# Substitutions in a minibinder against a Burkholderiales thioredoxin

The target was thiol reductase thioredoxin from Burkholderiales.

Target sequence: MPSLNSDKKSWWMLCLCAEWCNVCRALRPEFESLATDWPHIRFAWVDVEDEEALVGELEIETFPTLLIGDADEVRFLGPVQPRAQVLARLLAGLTSGDGVALDDSLALAALKAVIQSRG

Starting binder sequence: GLTRAQVEEVGRAIAAKLREKLGPDSVRYLQVTRLDDDLFLIHIRYVNAEGRLLNPVIYAEDGRLELQGNDEDVAQIEVEVPAN

Modelled complex:
């Protein structure tokens, strides 16, 4: 057989937002443009109200909030400054760093659900 | 600018203040991520007085701290940040 489907888990960067959030709407084009600089990382915009089934019981109180990791581990869950430069630097730090996985079963479930739905 | 070790000490000081207010087991996670030469992110997870697990993020840049979002416990904490 010529090739494998996948032999390593790709990292995903999820931006968790709501449509009514003006800051989120302003960030979205920059978020989507940023994806072109990181071809090995999957980017997904998630409206927590429209896609409640994917988010599950994970509660997000501040927008934008990033959820970053792969299907096995959450590496970051938290609010961020709504600037693409900050998002890019966070990714660079997390992908090159020696950070510890976040023990959050609700965040991991949401990440897995998005990966399965859009992977 | 600040070194990783200095920012880690700031993060530990914030965590210590949270534990003083909320109990020794309140802080569940503390991580410092370097975003640039003089820009760090302090990521904390802790359980507040209501039993909720919260995820405040604090930016450390140019000798100052900026709390992202609106975390009531962390917003009340004052810590010394080393100067250049």
């Amino acid at each position: 057989m010529p090739s494998l489907n996948s032999d390593k888990k790709s990292w995903w960067m999820l931006c968790l937002c709501a449509e009514w959030c003006n800051v989120c709407r302003a960030l979205r084009p920059e978020f989507e443009s940023l994806a072109t600089d990181w071809p090995h990382i999957r980017f997904a915009w998630v409206d927590v109200e429209d896609e409640e089934a994917l988010v599950g019981e994970l509660e997000i109180e501040t927008f934008p909030t990033l959820l970053i990791g792969d299907a096995d581990e959450v590496r970051f869950l938290g609010p961020v400054q709504p600037r693409a430069q900050v998002l890019a630097r966070l990714l660079a730090g997390l992908t090159s760093g020696d950070g510890v996985a976040l023990d959050d079963s609700l965040a991991l479930a949401a990440l897995k659900a998005v990966i399965q739905s859009r992977g | 600018g600040l070194t990783r070790a200095q920012v880690e000490e700031v993060g530990r000081a914030i965590a210590a203040k949270l534990r003083e207010k909320l109990g020794p087991d309140s802080v569940r996670y503390l991580q410092v991520t370097r975003l640039d030469d003089d820009l760090f992110l302090i990521h904390i997870r802790y359980v507040n007085a209501e039993g909720r697990l919260l995820n405040p993020v604090i930016y450390a840049e140019d000798g100052r701290l900026e709390l992202q979002g609106n975390d009531e416990d962390v917003a009340q904490i004052e810590v010394e940040v080393p100067a250049n």

All structures and binding effects were predicted by computation, and none was measured experimentally.

## The first two binder strands and the target helix

The first mutant combined p.Leu35Glu and p.Arg45Val. On the binder's first strand, Leu35 rested against the target's helical Arg89 and Leu90; on the second, Arg45 touched target Leu102 and formed a salt bridge with Asp104. Computed binding went down sharply, and no reliable complex was obtained. Losing a nonpolar contact, a charge pair or both could have been responsible.

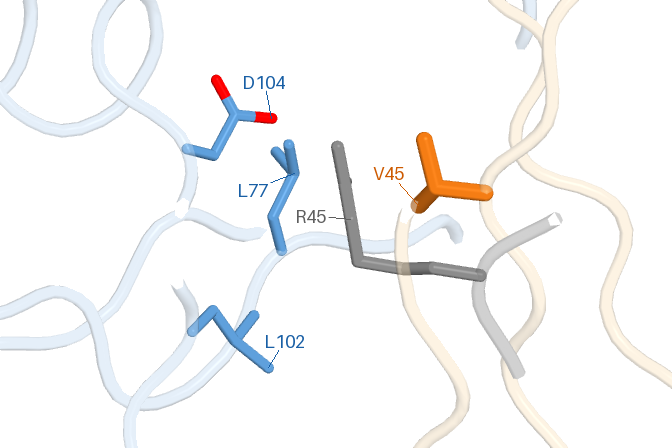
The p.Arg45Val site, with the old side chain in gray, the new one in orange, and target Leu77, Leu102 and Asp104 in blue. These views use one predicted model apiece and draw its polar contacts as dashes; only those that persist from model to model count as bonds in the text.

The substitutions p.Thr33Ile and p.Leu54Lys changed a first-strand threonine that touched target Gly93 and a third-strand leucine with no stable partner. This mutant came out ahead in the prediction and became the parent sequence. Ile33 reached target Phe76, Leu90, Gly93 and Leu94, Lys54 paired with target Glu61, and binder Gln31 and Arg34 gained hydrogen bonds. Both fuller hydrophobic packing and the added salt bridge plausibly helped.

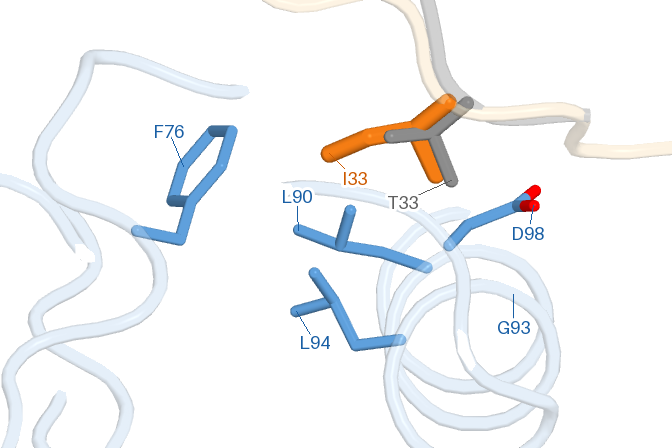
The p.Thr33Ile site with target Phe76, Leu90, Gly93, Leu94 and Asp98.

## Contacts with the target's strand, Gln81 loop and helix

On the fourth strand, p.Tyr59Phe removed the hydroxyl from a residue that contacted target Gln81 and Val86 and hydrogen-bonded to the Gln81 backbone. Predicted binding was essentially unchanged, so the parent sequence was kept. Phe59 preserved the packing without the hydrogen bond, suggesting that the hydroxyl contributed little.

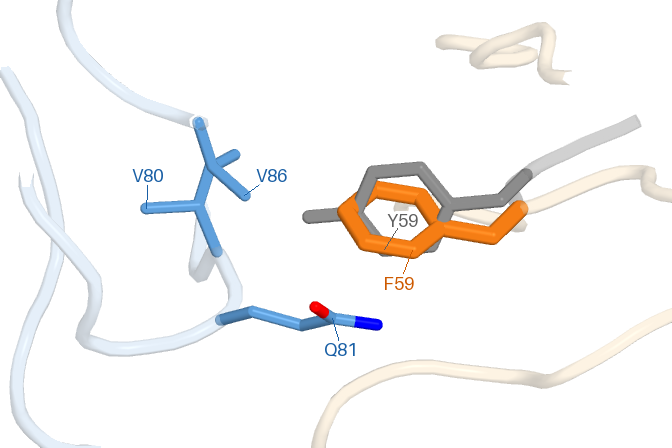
Target Val80, Gln81 and Val86 around p.Tyr59Phe.

In a binder loop, p.Asn55His replaced an asparagine lying against target Leu77. The mutant finished about level with the parent sequence. Histidine touched the same leucine, so either polar side chain apparently served there.

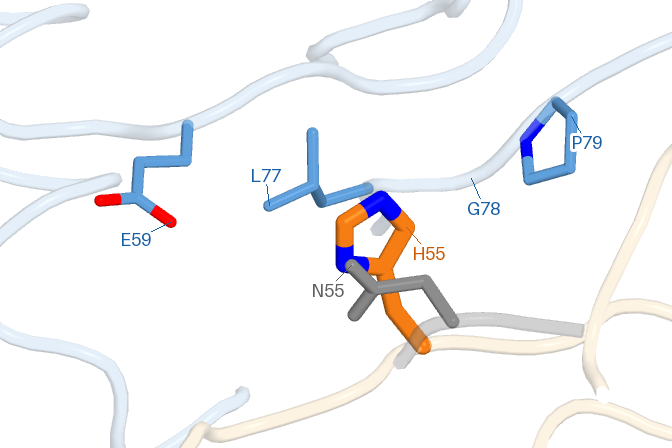
The p.Asn55His site with target Glu59, Leu77, Gly78 and Pro79.

The substitution p.Leu35Gln put an amide where leucine had met target Arg89 and Leu90. Computed binding hardly moved. Gln35 retained only the Arg89 contact, which implied that a neutral polar residue was acceptable and that reaching Leu90 from here was dispensable.

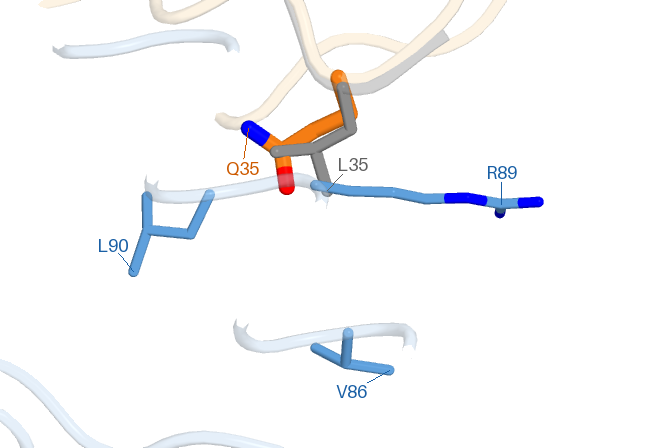
Target Val86, Arg89 and Leu90 around p.Leu35Gln.

The pair p.Ile33Tyr and p.Val57Tyr altered two neighbors of target Phe76: Ile33 also touched the target helix, and fourth-strand Val57 also touched target Gly78 and Pro79. The mutant was far inferior by the score. It could not be placed on the target with confidence, possibly because one or both rings were too large for these close-fitting sites.

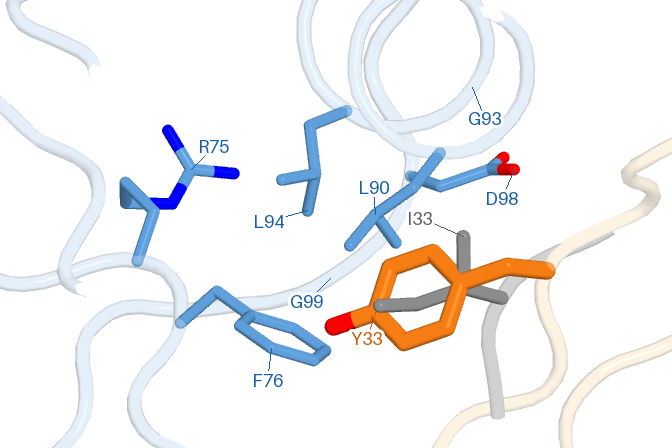
The p.Ile33Tyr site with target residues including Phe76, Leu90, Gly93 and Leu94.

## The target's acidic loop and Pro79 to Gln81

Another mutant joined p.Lys54Arg, at the salt bridge to target Glu61, with p.Tyr59Phe, beside target Gln81 and Val86. The prediction showed no clear change. Arg54 only grazed Glu61 and Phe59 kept just Val86, while binder Asp38, Leu39 and Glu61 gained contacts with target Arg89. These gains may have offset the losses.

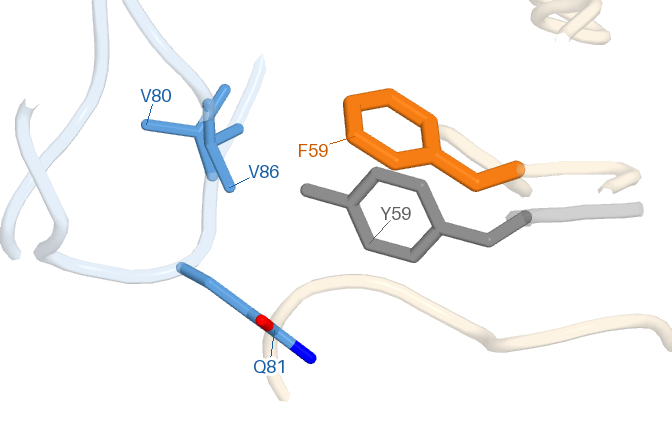
The p.Tyr59Phe site in the double mutant, with target Val80, Gln81 and Val86.

The substitutions p.Arg52Tyr and p.Gln68Ile replaced a third-strand arginine paired with target Glu59 and Glu61 and a loop glutamine lying along target Pro79, Val80 and Gln81. Computed binding stayed about the same. Tyr52 found no lasting partner, Ile68 maintained the loop contacts, and binder Glu66 gained a hydrogen bond to target Gln81. The salt bridges of Arg52 therefore seemed nonessential, although compensation could not be excluded.

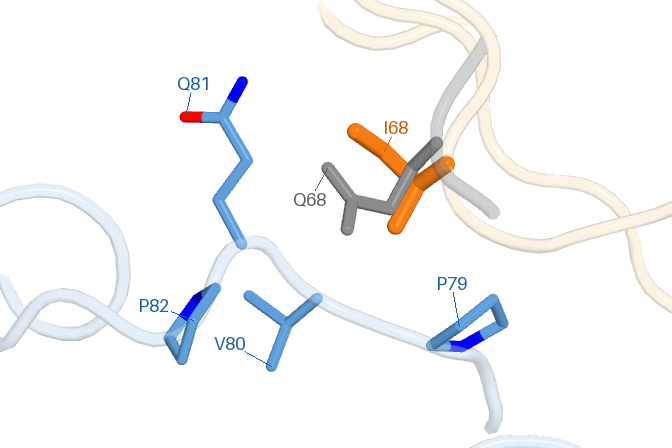
Target Pro79, Val80, Gln81 and Pro82 around p.Gln68Ile.

On its own, p.Gln68Leu changed the same glutamine against target Pro79 to Gln81. This mutant was neither clearly ahead nor behind, and the parent sequence remained in place. Leucine covered the same residues, as isoleucine had, suggesting that extra hydrophobicity offered little here.

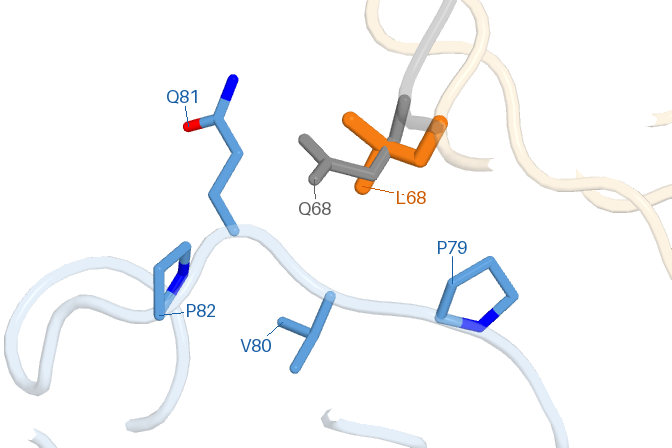
The p.Gln68Leu site with target Pro79, Val80, Gln81 and Pro82.

## Nonpolar contacts across the binder sheet

In the first strand, p.Tyr29His was combined with p.Leu35Lys. Tyr29 had contacted target Val100 and Leu102 and hydrogen-bonded to the Val100 backbone, while Leu35 lay against target Arg89 and Leu90. The pair was predicted to weaken binding greatly and yielded no dependable binding geometry. Repulsion between Lys35 and target Arg89 was a plausible cause, but the histidine's effect was not isolated.

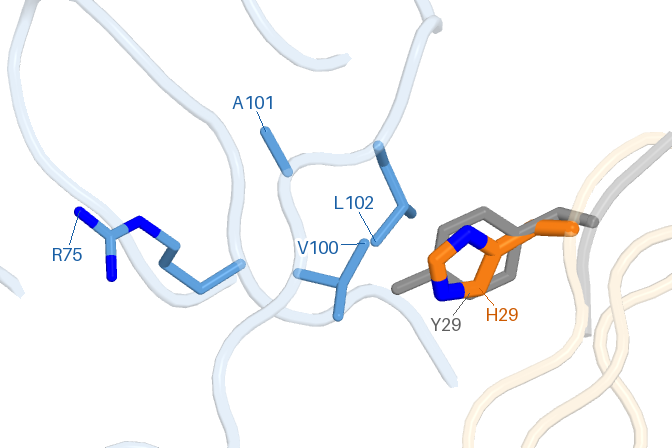
Target Arg75, Val100, Ala101 and Leu102 around p.Tyr29His.

The substitution p.Val57Met lengthened the side chain facing target Phe76, Gly78 and Pro79. Computed binding went down. Met57 kept those partners, but binder Tyr59 lost its hydrogen bond to target Gln81, and binder Gln68 lost contact with target Pro79. Extra bulk may have pushed the surfaces apart, consistent with the earlier mutant containing Tyr57.

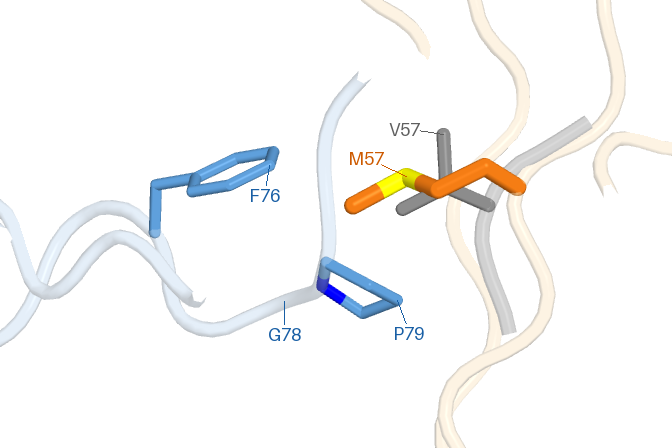
The p.Val57Met site with target Phe76, Gly78 and Pro79.

Together, p.Leu35Phe and p.Asn55Val replaced the leucine on target Arg89 and Leu90 and the asparagine on target Leu77. The mutant came out behind in the prediction. Both new residues retained the old partners, so the contacts did not explain the decline.

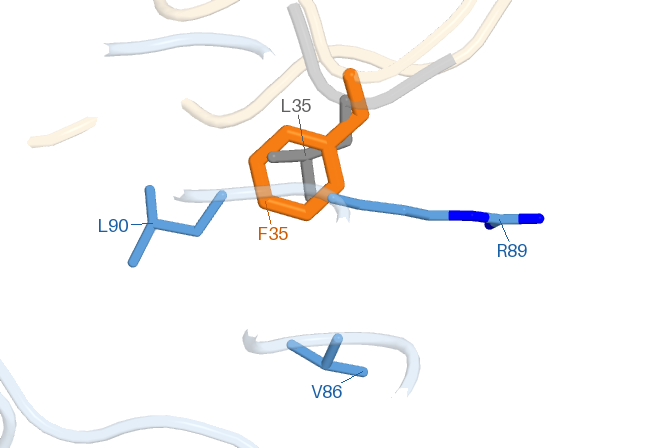
Target Val86, Arg89 and Leu90 around p.Leu35Phe.

The pair p.Ile33Met and p.Leu41Glu changed the isoleucine spanning the target's Phe76 and helix, along with a second-strand leucine that also touched Phe76. Predicted binding fell steeply, leaving no trustworthy model of the complex. Burying a carboxylate against an aromatic ring would probably be costly, although methionine might also have fitted poorly.

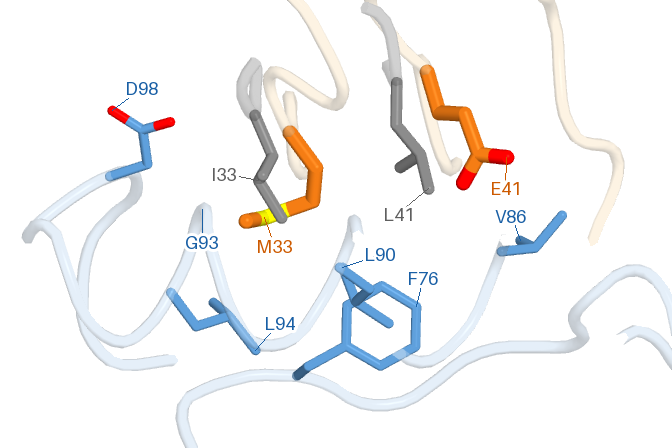
The p.Ile33Met and p.Leu41Glu sites with target residues including Phe76, Val86, Leu90 and Leu94.

## The target's Val100 to Asp104 loop and adjoining surfaces

The substitution p.Arg45Gln removed the charge from a residue that formed a salt bridge with target Asp104. The mutant was superior by the score and became the parent sequence. Gln45 hydrogen-bonded to Asp104 and lay against target Leu102, while binder Arg28 gained a hydrogen bond to the backbone of target Asp103. A shorter side chain that could still donate a hydrogen bond, as valine could not, may have suited this loop.

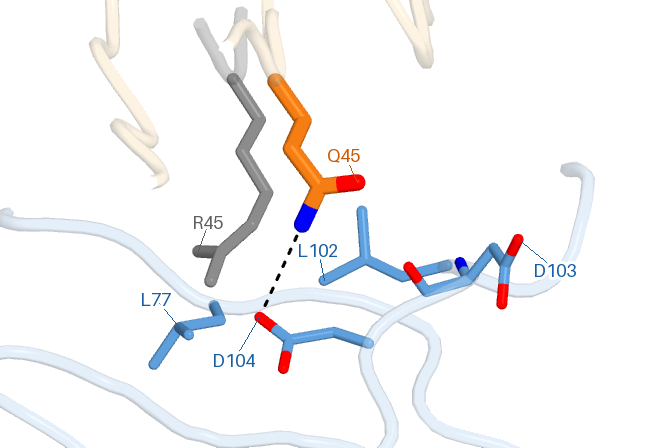
Target Leu77, Leu102, Asp103 and Asp104 around p.Arg45Gln.

On the first strand, p.Tyr29Ala removed the ring that contacted target Val100 and Leu102, and p.Asp36Glu lengthened the acid paired with target Arg89. Computed binding went up, and both substitutions were carried forward. Ala29 scarcely reached Leu102, whereas Glu36 kept the salt bridge and also packed against Arg89. Binder Gln31 gained contact with target Gly99, as did binder Ile33 and Arg34 with target Asp98. The longer acid, a closer fit of the target loop, or both could have produced the gain.

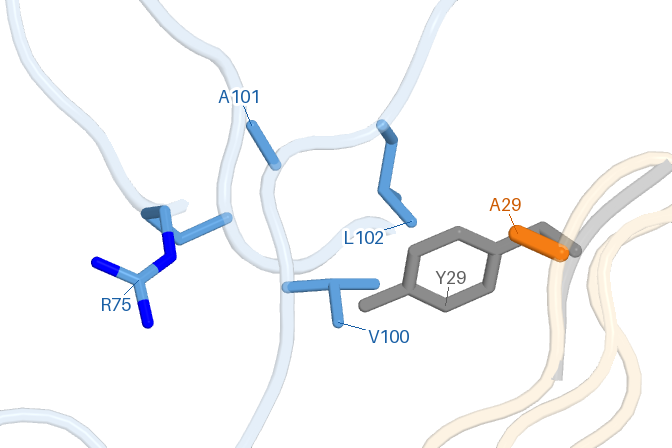
The p.Tyr29Ala site with target Arg75, Val100, Ala101 and Leu102.

On the second strand, p.His43Asp replaced a histidine that touched target Phe76 and Leu102 and hydrogen-bonded to the Leu77 backbone. The change was predicted to weaken binding. Asp43 retained only Phe76, probably because a short carboxylate could reproduce neither the reach nor the hydrogen bonding of the ring.

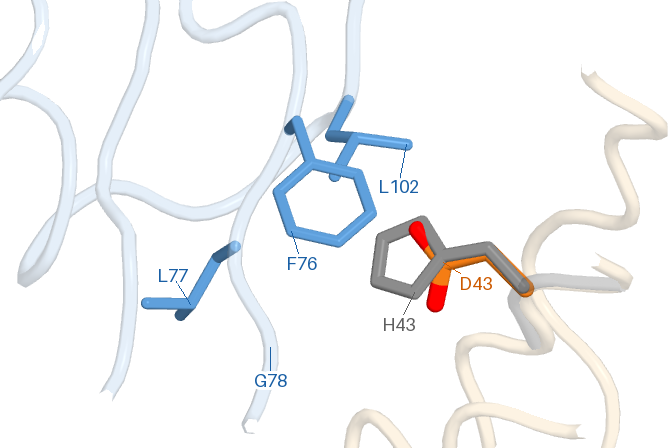
Target Phe76, Leu77, Gly78 and Leu102 around p.His43Asp.

## The whole interface

The best design carried p.Tyr29Ala, p.Thr33Ile, p.Asp36Glu, p.Arg45Gln and p.Leu54Lys. It came out far ahead of the starting binder in the prediction, with a confidently modelled interface.

Final sequence: GLTRAQVEEVGRAIAAKLREKLGPDSVRALQVIRLEDDLFLIHIQYVNAEGRLKNPVIYAEDGRLELQGNDEDVAQIEVEVPAN

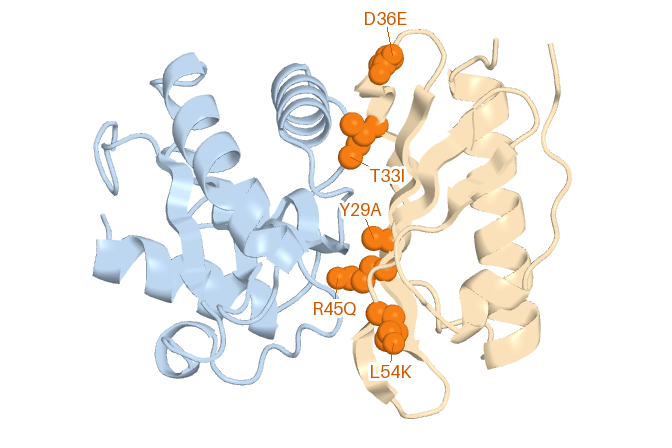
The final complex, with the target in pale blue, the binder in pale orange and the side chains that differ from the start as orange spheres.

The predictions favored aliphatic side chains around target Phe76: isoleucine at binder position 33, leucine at 41 and a compact valine at 57, with His43 bonding to the adjacent target backbone. Around this center, the preferred design paired Glu36 with target Arg89 and Lys54 with target Glu61, although neither substitution was tested alone. Glutamine was favored over arginine at 45, even though its contacts did not persist in the final complex. Binder positions 52, 59 and 68 were more permissive, and alanine was accommodated at 29.

The predictions argued against a longer side chain at 57 and aspartate at 43. Less certainly, because the evidence came from double mutants, they also disfavored tyrosine at 33, an acid at 41 and either charge at 35, where leucine or glutamine served about equally well.